Interviewer: The target is an HPt domain-containing protein from Eubacterium, possibly just one domain of it. Its site is mostly helical, edged by loops, and the binder is a nanobody.

Target: MNQKKMLMAGIDTCDGIQRFGGNKQLYEKFLYGFLSDPNYSIMLNAINKCDTSSAFQAAHALKGIAGNLSLIELYKNIVPLVELLRNNSTENVNFVLDPVKNSYKAIFDALSE

Starting binder: QWQLVESGGGLVQAGGSLRLSCTASGFTISDALMGWYRQTAGNEREWVALILTNGTILYADSVKGRFTISRDNAKNTVYLQMNSLKPEDTAVYYCTAIVLINPVTDETYWGQGTPVTVSS

Predicted complex (target, then binder):
Amino acid sequence: MNQKKMLMAGIDTCDGIQRFGGNKQLYEKFLYGFLSDPNYSIMLNAINKCDTSSAFQAAHALKGIAGNLSLIELYKNIVPLVELLRNNSTENVNFVLDPVKNSYKAIFDALSE
Amino acid sequence: QWQLVESGGGLVQAGGSLRLSCTASGFTISDALMGWYRQTAGNEREWVALILTNGTILYADSVKGRFTISRDNAKNTVYLQMNSLKPEDTAVYYCTAIVLINPVTDETYWGQGTPVTVSS
């Protein structure tokens, strides 16, 4: 796992390993397991359906995962999206959603190599 | 010590205007998600307006076209310009901030509130 490549994708692997008690192997297992996490897709589908309750639950779960895995760019970008969805609003959602999509894609691409 | 101090509330006739101010200390408002909530007696706090770190502004449907949120980064202050006020806008108005305290942790801060009364 290349620390510099991961950090450029918004993944702070040093902080992430520390959150896992210094267990690098366990952290990497959960980090690569992120590729299979359904919450991003659930969130996008719920936003498209204007289902703010389902969108909020998925976005909130995704924020929690981003915090636990030290996905620092995704975490930063998803905070305002979670708050918009908490307030039952999809107005101007793309202004907060597009940074989340970009951060997610960067992580997904880095982990898929 | 992080603090939010609201001011500008008071009594106003229906159709009138008020400008609320919220000055932050201990953090830079351009790094925070700033907002206004309000609470009427016996009800939960309800969202009024948010201004995101990227400058995007969001309003509750009940205040669109009448209220304007803005910030002055030099004064570390957020404003809520309230126009065309209605008796239904009577509430205690709270300033809020969501602040990243590290790259993967955020906290929410609330002011003490500033009362607004709109008489008919």
């Amino acid at each position: 796992m290349n620390q510099k490549k991961m950090l450029m994708a918004g993944i702070d692997t040093c902080d992430g390993i520390q959150r896992f008690g210094g267990n690098k192997q366990l952290y990497e297992k959960f980090l690569y397991g992120f590729l299979s996490d359904p919450n991003y897709s659930i969130m996008l589908n719920a936003i498209n359906k204007c289902d703010t309750s389902s969108a909020f639950q998925a976005a909130h779960a995704l924020k929690g995962i981003a915090g636990n895995l030290s996905l620092i760019e995704l975490y930063k970008n998803i905070v305002p999206l979670v708050e918009l969805l908490r307030n039952n609003s999809t107005e101007n959602v793309n202004f907060v959603l597009d940074p989340v999509k970009n951060s997610y894609k960067a992580i997904f691409d880095a982990l898929s190599e | 010590q992080w603090q939010l101090v609201e001011s500008g509330g008071g009594l106003v006739q229906a159709g009138g205007s008020l400008r609320l101010s919220c000055t932050a200390s201990g953090f830079t408002i351009s790094d925070a998600l700033m907002g206004w909530y309000r609470q009427t007696a016996g009800n939960e706090r309800e969202w009024v307006a948010l201004i995101l770190t990227n400058g995007t502004i969001l309003y509750a449907d009940s205040v669109k076209g009448r209220f304007t949120i803005s910030r002055d980064n030099a004064k570390n202050t957020v404003y809520l310009q309230m126009n065309s006020l209605k008796p239904e806008d009577t509430a205690v108005y709270y300033c809020t901030a969501i602040v990243l305290i590290n790259p993967v942790t955020d906290e929410t801060y609330w002011g003490q509130g500033t009362p607004v009364t709109v008489s008919s």

Designer: All structures and outcomes here are computed, not measured. Numbering runs sequentially along each chain, without an antibody scheme. Each candidate is made from the best design so far, the baseline.

Interviewer: How does Leu100 to Asp, in CDR3, rank against the start?

Designer: Far below it in predicted binding. Leucine rests against target Tyr75 and Lys76, while the aspartate variant has no reliable pose. A short, charged side chain probably suits that ring and lysine's hydrocarbon stem poorly.

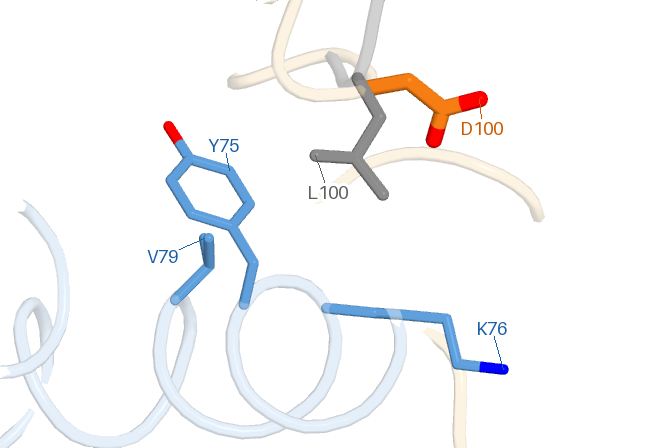
Leu100 to Asp overlaid on the earlier pose, with the old side chain gray, the new one orange, and target Tyr75, Lys76 and Val79 blue. Only one of the repeated predictions is pictured each time, with dashes for its possible hydrogen bonds; some don't hold up in repeat predictions, and the text doesn't count them.

Interviewer: Does Tyr59 to Asn, in CDR2, make the binder stick better?

Designer: Yes, predicted binding improves, and this becomes the baseline. Both side chains only graze target Glu91, so the contacts don't explain the gain.

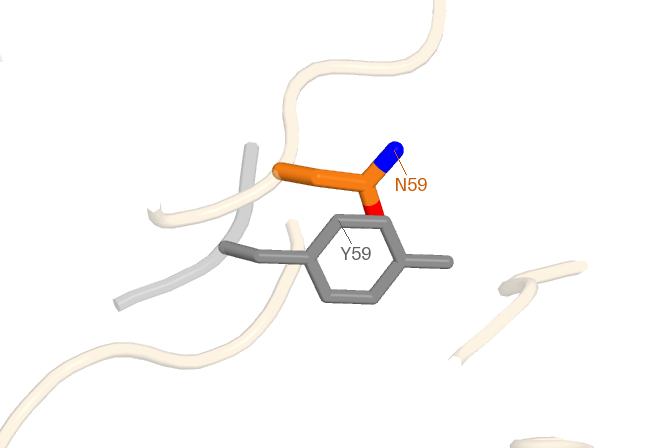
Tyr59 to Asn, with no target residue near enough to draw.

Interviewer: Do Ile98 to Arg and Val104 to Glu, both in CDR3, leave binding better or worse?

Designer: Far worse, the prediction says. Ile98 lies against target Glu83. Val104 nestles among target Gly67, Ser70, Ile72 and Tyr75, with a backbone hydrogen bond to that tyrosine. The variant cannot be placed with confidence. Burying charge may be costly, but neither edit can be singled out.

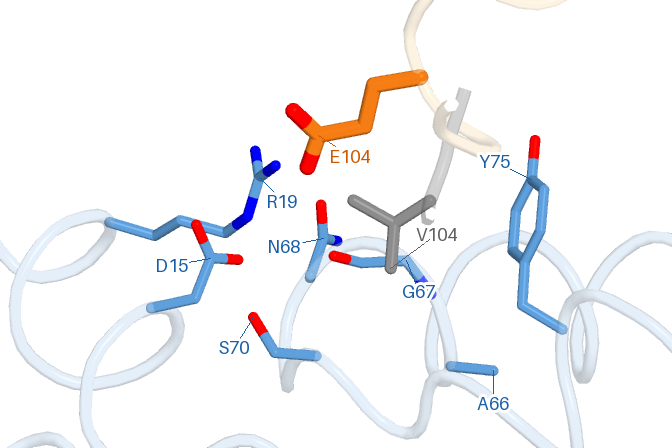
Val104 to Glu overlaid on the earlier pose, near target Gly67, Ser70 and Tyr75.

Interviewer: Does Thr56 to Asn, in CDR2, reduce the hold?

Designer: No, the modelled hold becomes much firmer, and Asn56 is carried forward. Both residues touch target Phe95, while binder Leu52 loses contact with target Pro80. That hardly explains so large a gain.

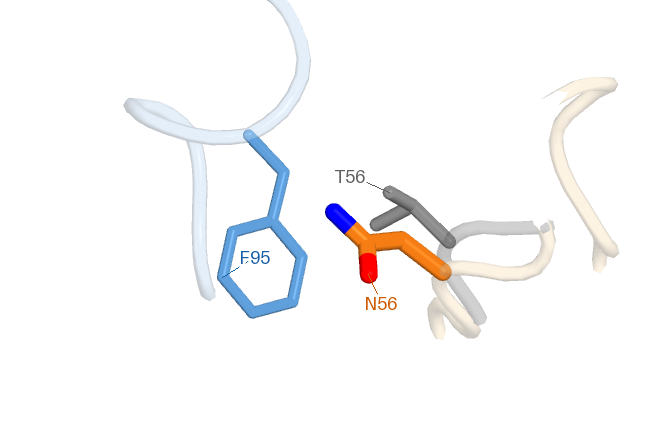
Thr56 to Asn beside target Phe95.

Interviewer: Is Ile29 to Val in CDR1, with Asn102 to Thr in CDR3, an upgrade?

Designer: Yes, a predicted upgrade, so both join the baseline. Position 29 makes no lasting contact either way, and position 102 gives up a faint touch on target Arg19. Binder Lys64 also loses its salt bridge to target Glu91. Which edit helps, and why, is unclear.

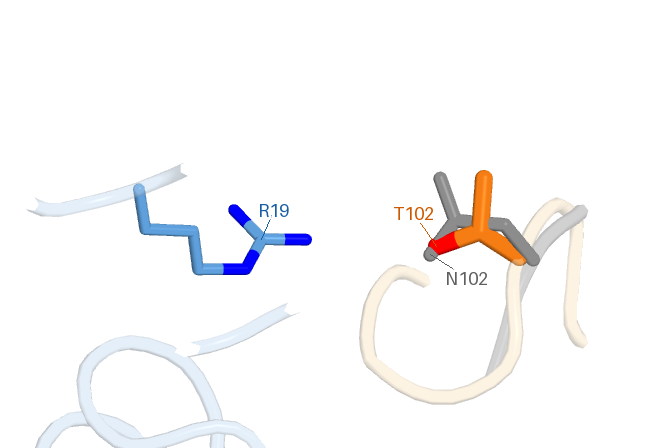
Asn102 to Thr near target Arg19.

Interviewer: Where does Leu58 to Gly, in CDR2, rank?

Designer: Far below the baseline, as computed. Leucine spans target Leu84, Glu91, Asn92 and Phe95, and with glycine no dependable pose emerges. Removing the side chain probably leaves a gap in that packing.

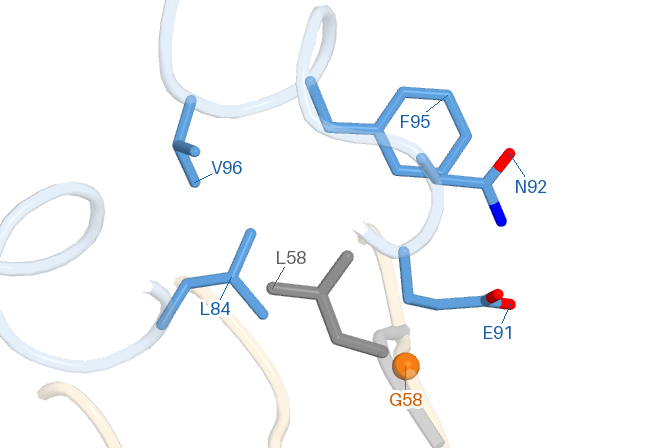
Leu58 to Gly overlaid on the earlier pose, among target Leu84, Glu91, Asn92 and Phe95.

Interviewer: Does Asn56 to Ile improve binding?

Designer: No, predicted binding is much worse. Isoleucine still meets target Phe95, but binder Leu52 shifts from Phe95 to Pro80, and binder Leu58 loses Leu84 and Asn92. The Lys64 salt bridge returns, apparently without making up for the disturbed neighbours.

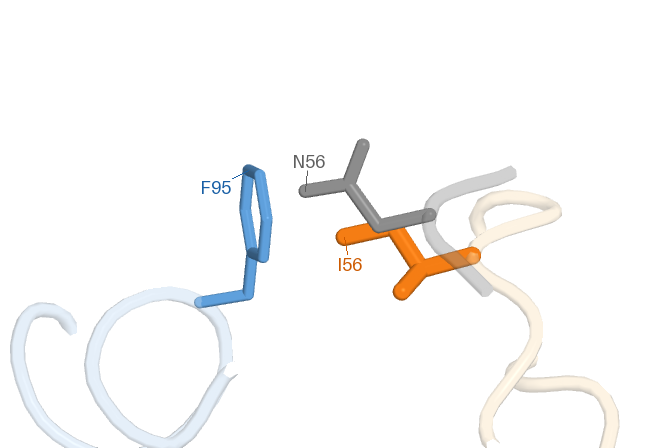
Asn56 to Ile beside target Phe95.

Interviewer: Is binding better or worse with Val104 to Tyr?

Designer: Much worse in the prediction. Tyrosine keeps target Gly67 and Ile72 and hydrogen-bonds to Asp15, but loses valine's contacts with Ser70 and Tyr75. Polar contacts appear elsewhere, including binder Tyr37 to target Glu83. Even so, the ring seems too large for valine's niche.

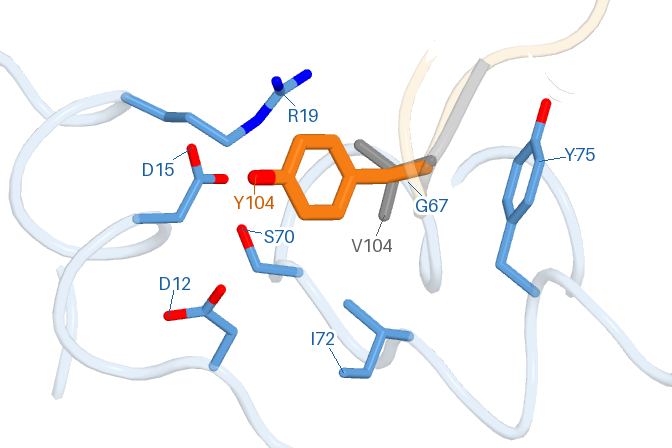
Val104 to Tyr near target Asp15, Gly67, Ser70, Ile72 and Tyr75.

Interviewer: Does Asn56 to Trp loosen the hold?

Designer: Yes, the expected hold drops sharply. Contact with target Phe95 persists, but again binder Leu52 loses Phe95, and binder Leu58 loses Leu84 and Asn92. Threonine, isoleucine and tryptophan all touch Phe95 yet trail asparagine, which may better support the shape of this loop.

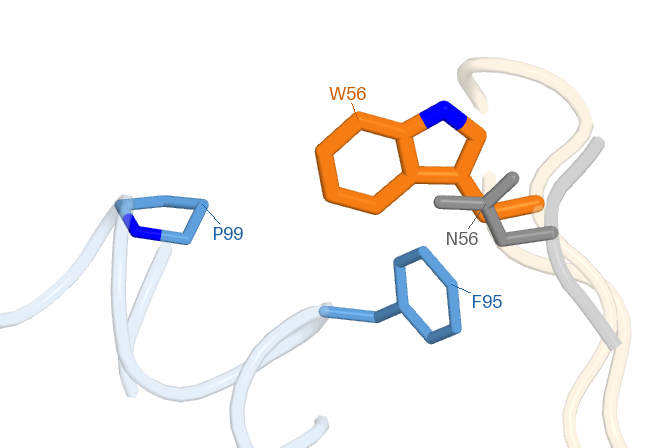
Asn56 to Trp near target Phe95 and Pro99.

Interviewer: Is Val104 to His with Asp106 to Glu, also in CDR3, an upgrade?

Designer: No, it is a large predicted downgrade. Histidine keeps target Gly67 and Tyr75 and hydrogen-bonds to Asp15 and Arg19, but leaves Ser70 and Ile72. Glutamate preserves aspartate's salt bridge to target Lys63 and hydrogen bond to Tyr75. Lost packing is a plausible cause, though the longer acid could also matter.

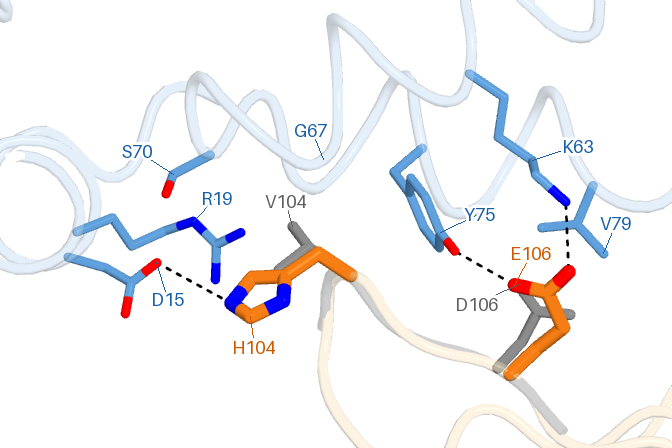
Val104 to His and Asp106 to Glu, with target Asp15, Arg19, Lys63 and Tyr75.

Interviewer: How does the candidate with Asn59 to Asp and Val104 to Tyr rank?

Designer: Far below the baseline in modelled binding. Position 59 still just brushes target Glu91. Tyrosine contacts target Asp15, Arg19 and Gly67 and retains the backbone bond to Tyr75, but no longer packs against Ser70, Ile72 or Tyr75. Since Tyr104 alone causes a large drop, it could account for this one; the effect of Asp59 is unresolved.

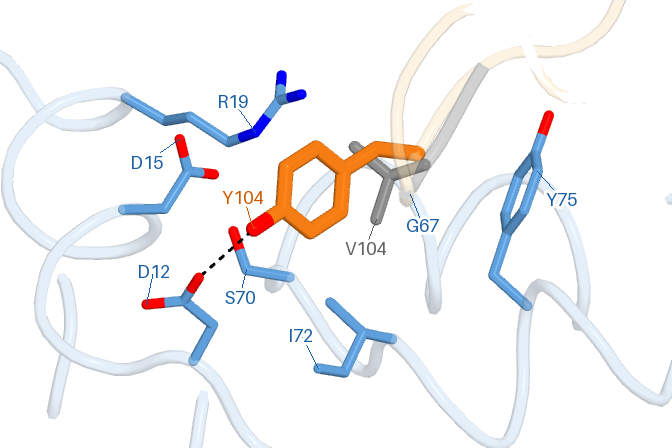
Val104 to Tyr among target Asp15, Arg19, Gly67 and Tyr75.

Interviewer: Does Asp106 to Met help the binder stick?

Designer: No, computed binding gets far worse. Aspartate pairs with target Lys63 and hydrogen-bonds to Tyr75, whereas the methionine variant has no trustworthy pose. An uncharged, greasy side chain presumably replaces neither interaction.

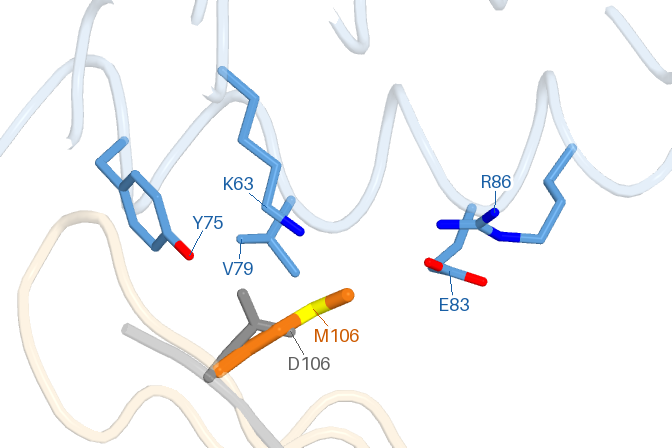
Asp106 to Met overlaid on the earlier pose, near target Lys63, Tyr75 and Val79.

Interviewer: Does Leu58 to Tyr leave binding better or worse?

Designer: Far worse, as predicted. Leucine's place between target Leu84 and Phe95 may be too tight for a rigid ring, but the variant's pose is too uncertain to show new contacts.

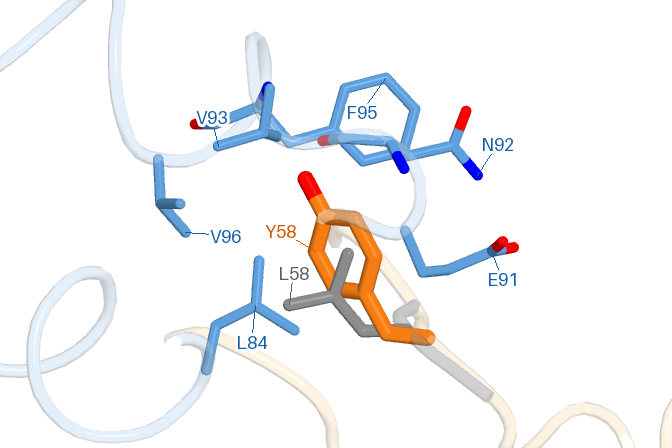
Leu58 to Tyr overlaid on the earlier pose, among target Leu84, Glu91, Asn92 and Phe95.

Interviewer: Do Leu52 to Phe and Asn59 to Tyr, both in CDR2, reduce the hold?

Designer: Yes, the predicted hold is greatly reduced. Phenylalanine keeps leucine's contacts with target Phe95 and Val96 and adds Pro80, while Tyr59 makes no stable contact. In the binder's framework, Tyr37 stops packing against target Asn87, and Trp47 loses target Leu84 and Ser89. The ring may displace the binder, but Tyr59 also undoes an earlier gain, so the blame cannot be divided.

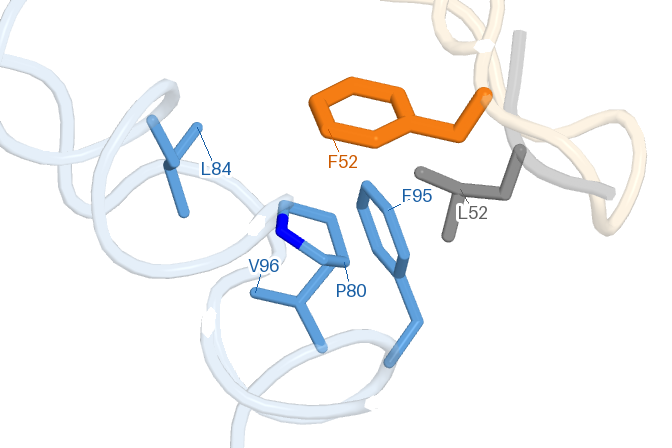
Leu52 to Phe with target Pro80, Leu84, Phe95 and Val96.

Interviewer: Is Leu58 to Val an upgrade?

Designer: No, a steep downgrade in predicted binding. Valine retains target Leu84 but loses Glu91, Asn92 and Phe95, and binder Tyr37 and Leu52 lose packing too. It appears too short for the space.

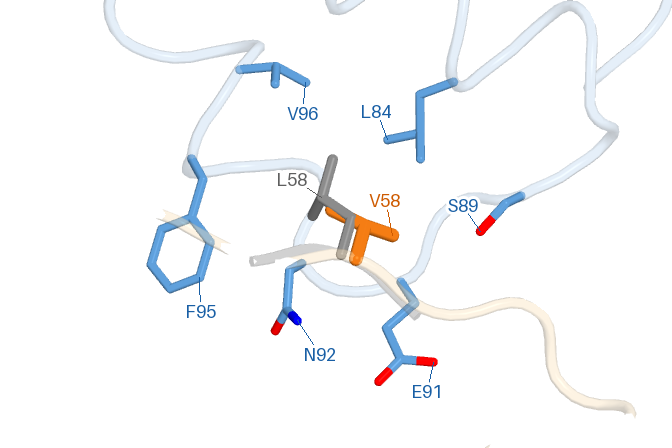
Leu58 to Val among target Leu84, Glu91, Asn92 and Phe95.

Interviewer: Where does Leu58 to Phe rank?

Designer: Far below the baseline in the predictions. The ring keeps target Leu84 and Asn92 but trades Glu91 and Phe95 for Val96, while binder Tyr37, Trp47 and Leu52 each lose a contact. Both smaller and larger residues fare badly here, suggesting that leucine's shape matters.

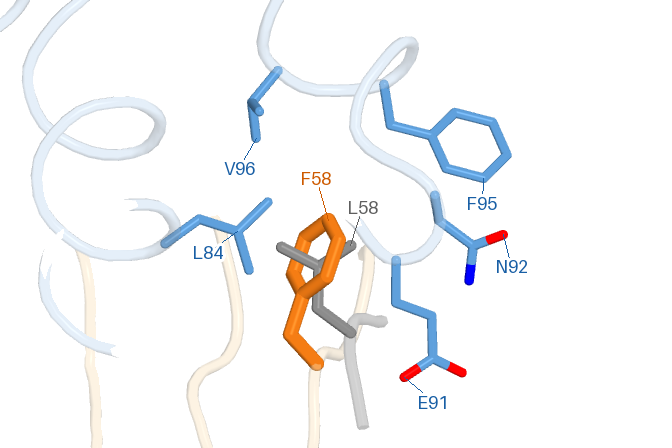
Leu58 to Phe among target Leu84, Asn92, Phe95 and Val96.

Interviewer: Which design is best overall?

Designer: The one combining Tyr59 to Asn, Thr56 to Asn, Ile29 to Val and Asn102 to Thr. It ranks far above the start in predicted binding, with a confidently modelled interface.

Its sequence: QWQLVESGGGLVQAGGSLRLSCTASGFTVSDALMGWYRQTAGNEREWVALILTNGNILNADSVKGRFTISRDNAKNTVYLQMNSLKPEDTAVYYCTAIVLITPVTDETYWGQGTPVTVSS

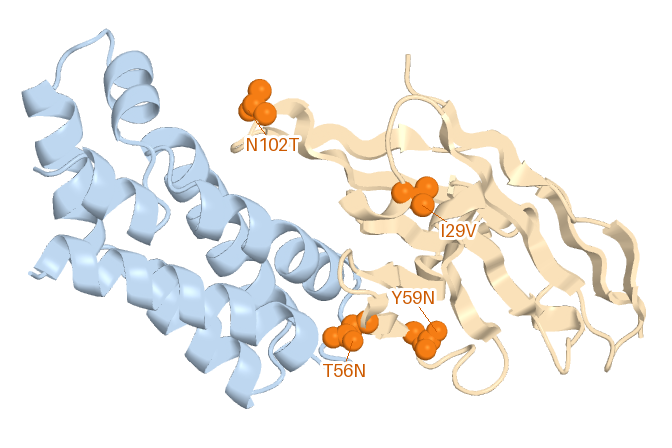
The whole final complex, with the target pale blue, the binder pale orange and side chains that differ from the start as orange spheres.

Interviewer: What does this target want from a binder?

Designer: The predictions favor closely fitted aliphatic side chains in two patches. In CDR3, Leu100 covers target Tyr75 and Lys76, compact Val104 fits beside Gly67, Ser70 and Ile72, and acidic Asp106 complements them by engaging target Lys63 and Tyr75. In CDR2, Leu58 bridges target Leu84 and Phe95, with Leu52 alongside and small, polar asparagines preferred at 56 and 59. Binder Leu33, Tyr37, Trp47, Ile98 and Pro103 add contacts, though none is tested alone.

The predictions disfavor an acid at 100, rings at 104, bulky hydrophobes at 56, a resized residue at 58 and a nonpolar replacement at 106. Extra polar contacts, whether to target Asp15 or from binder Lys64 to target Glu91, do not appear to repay lost packing.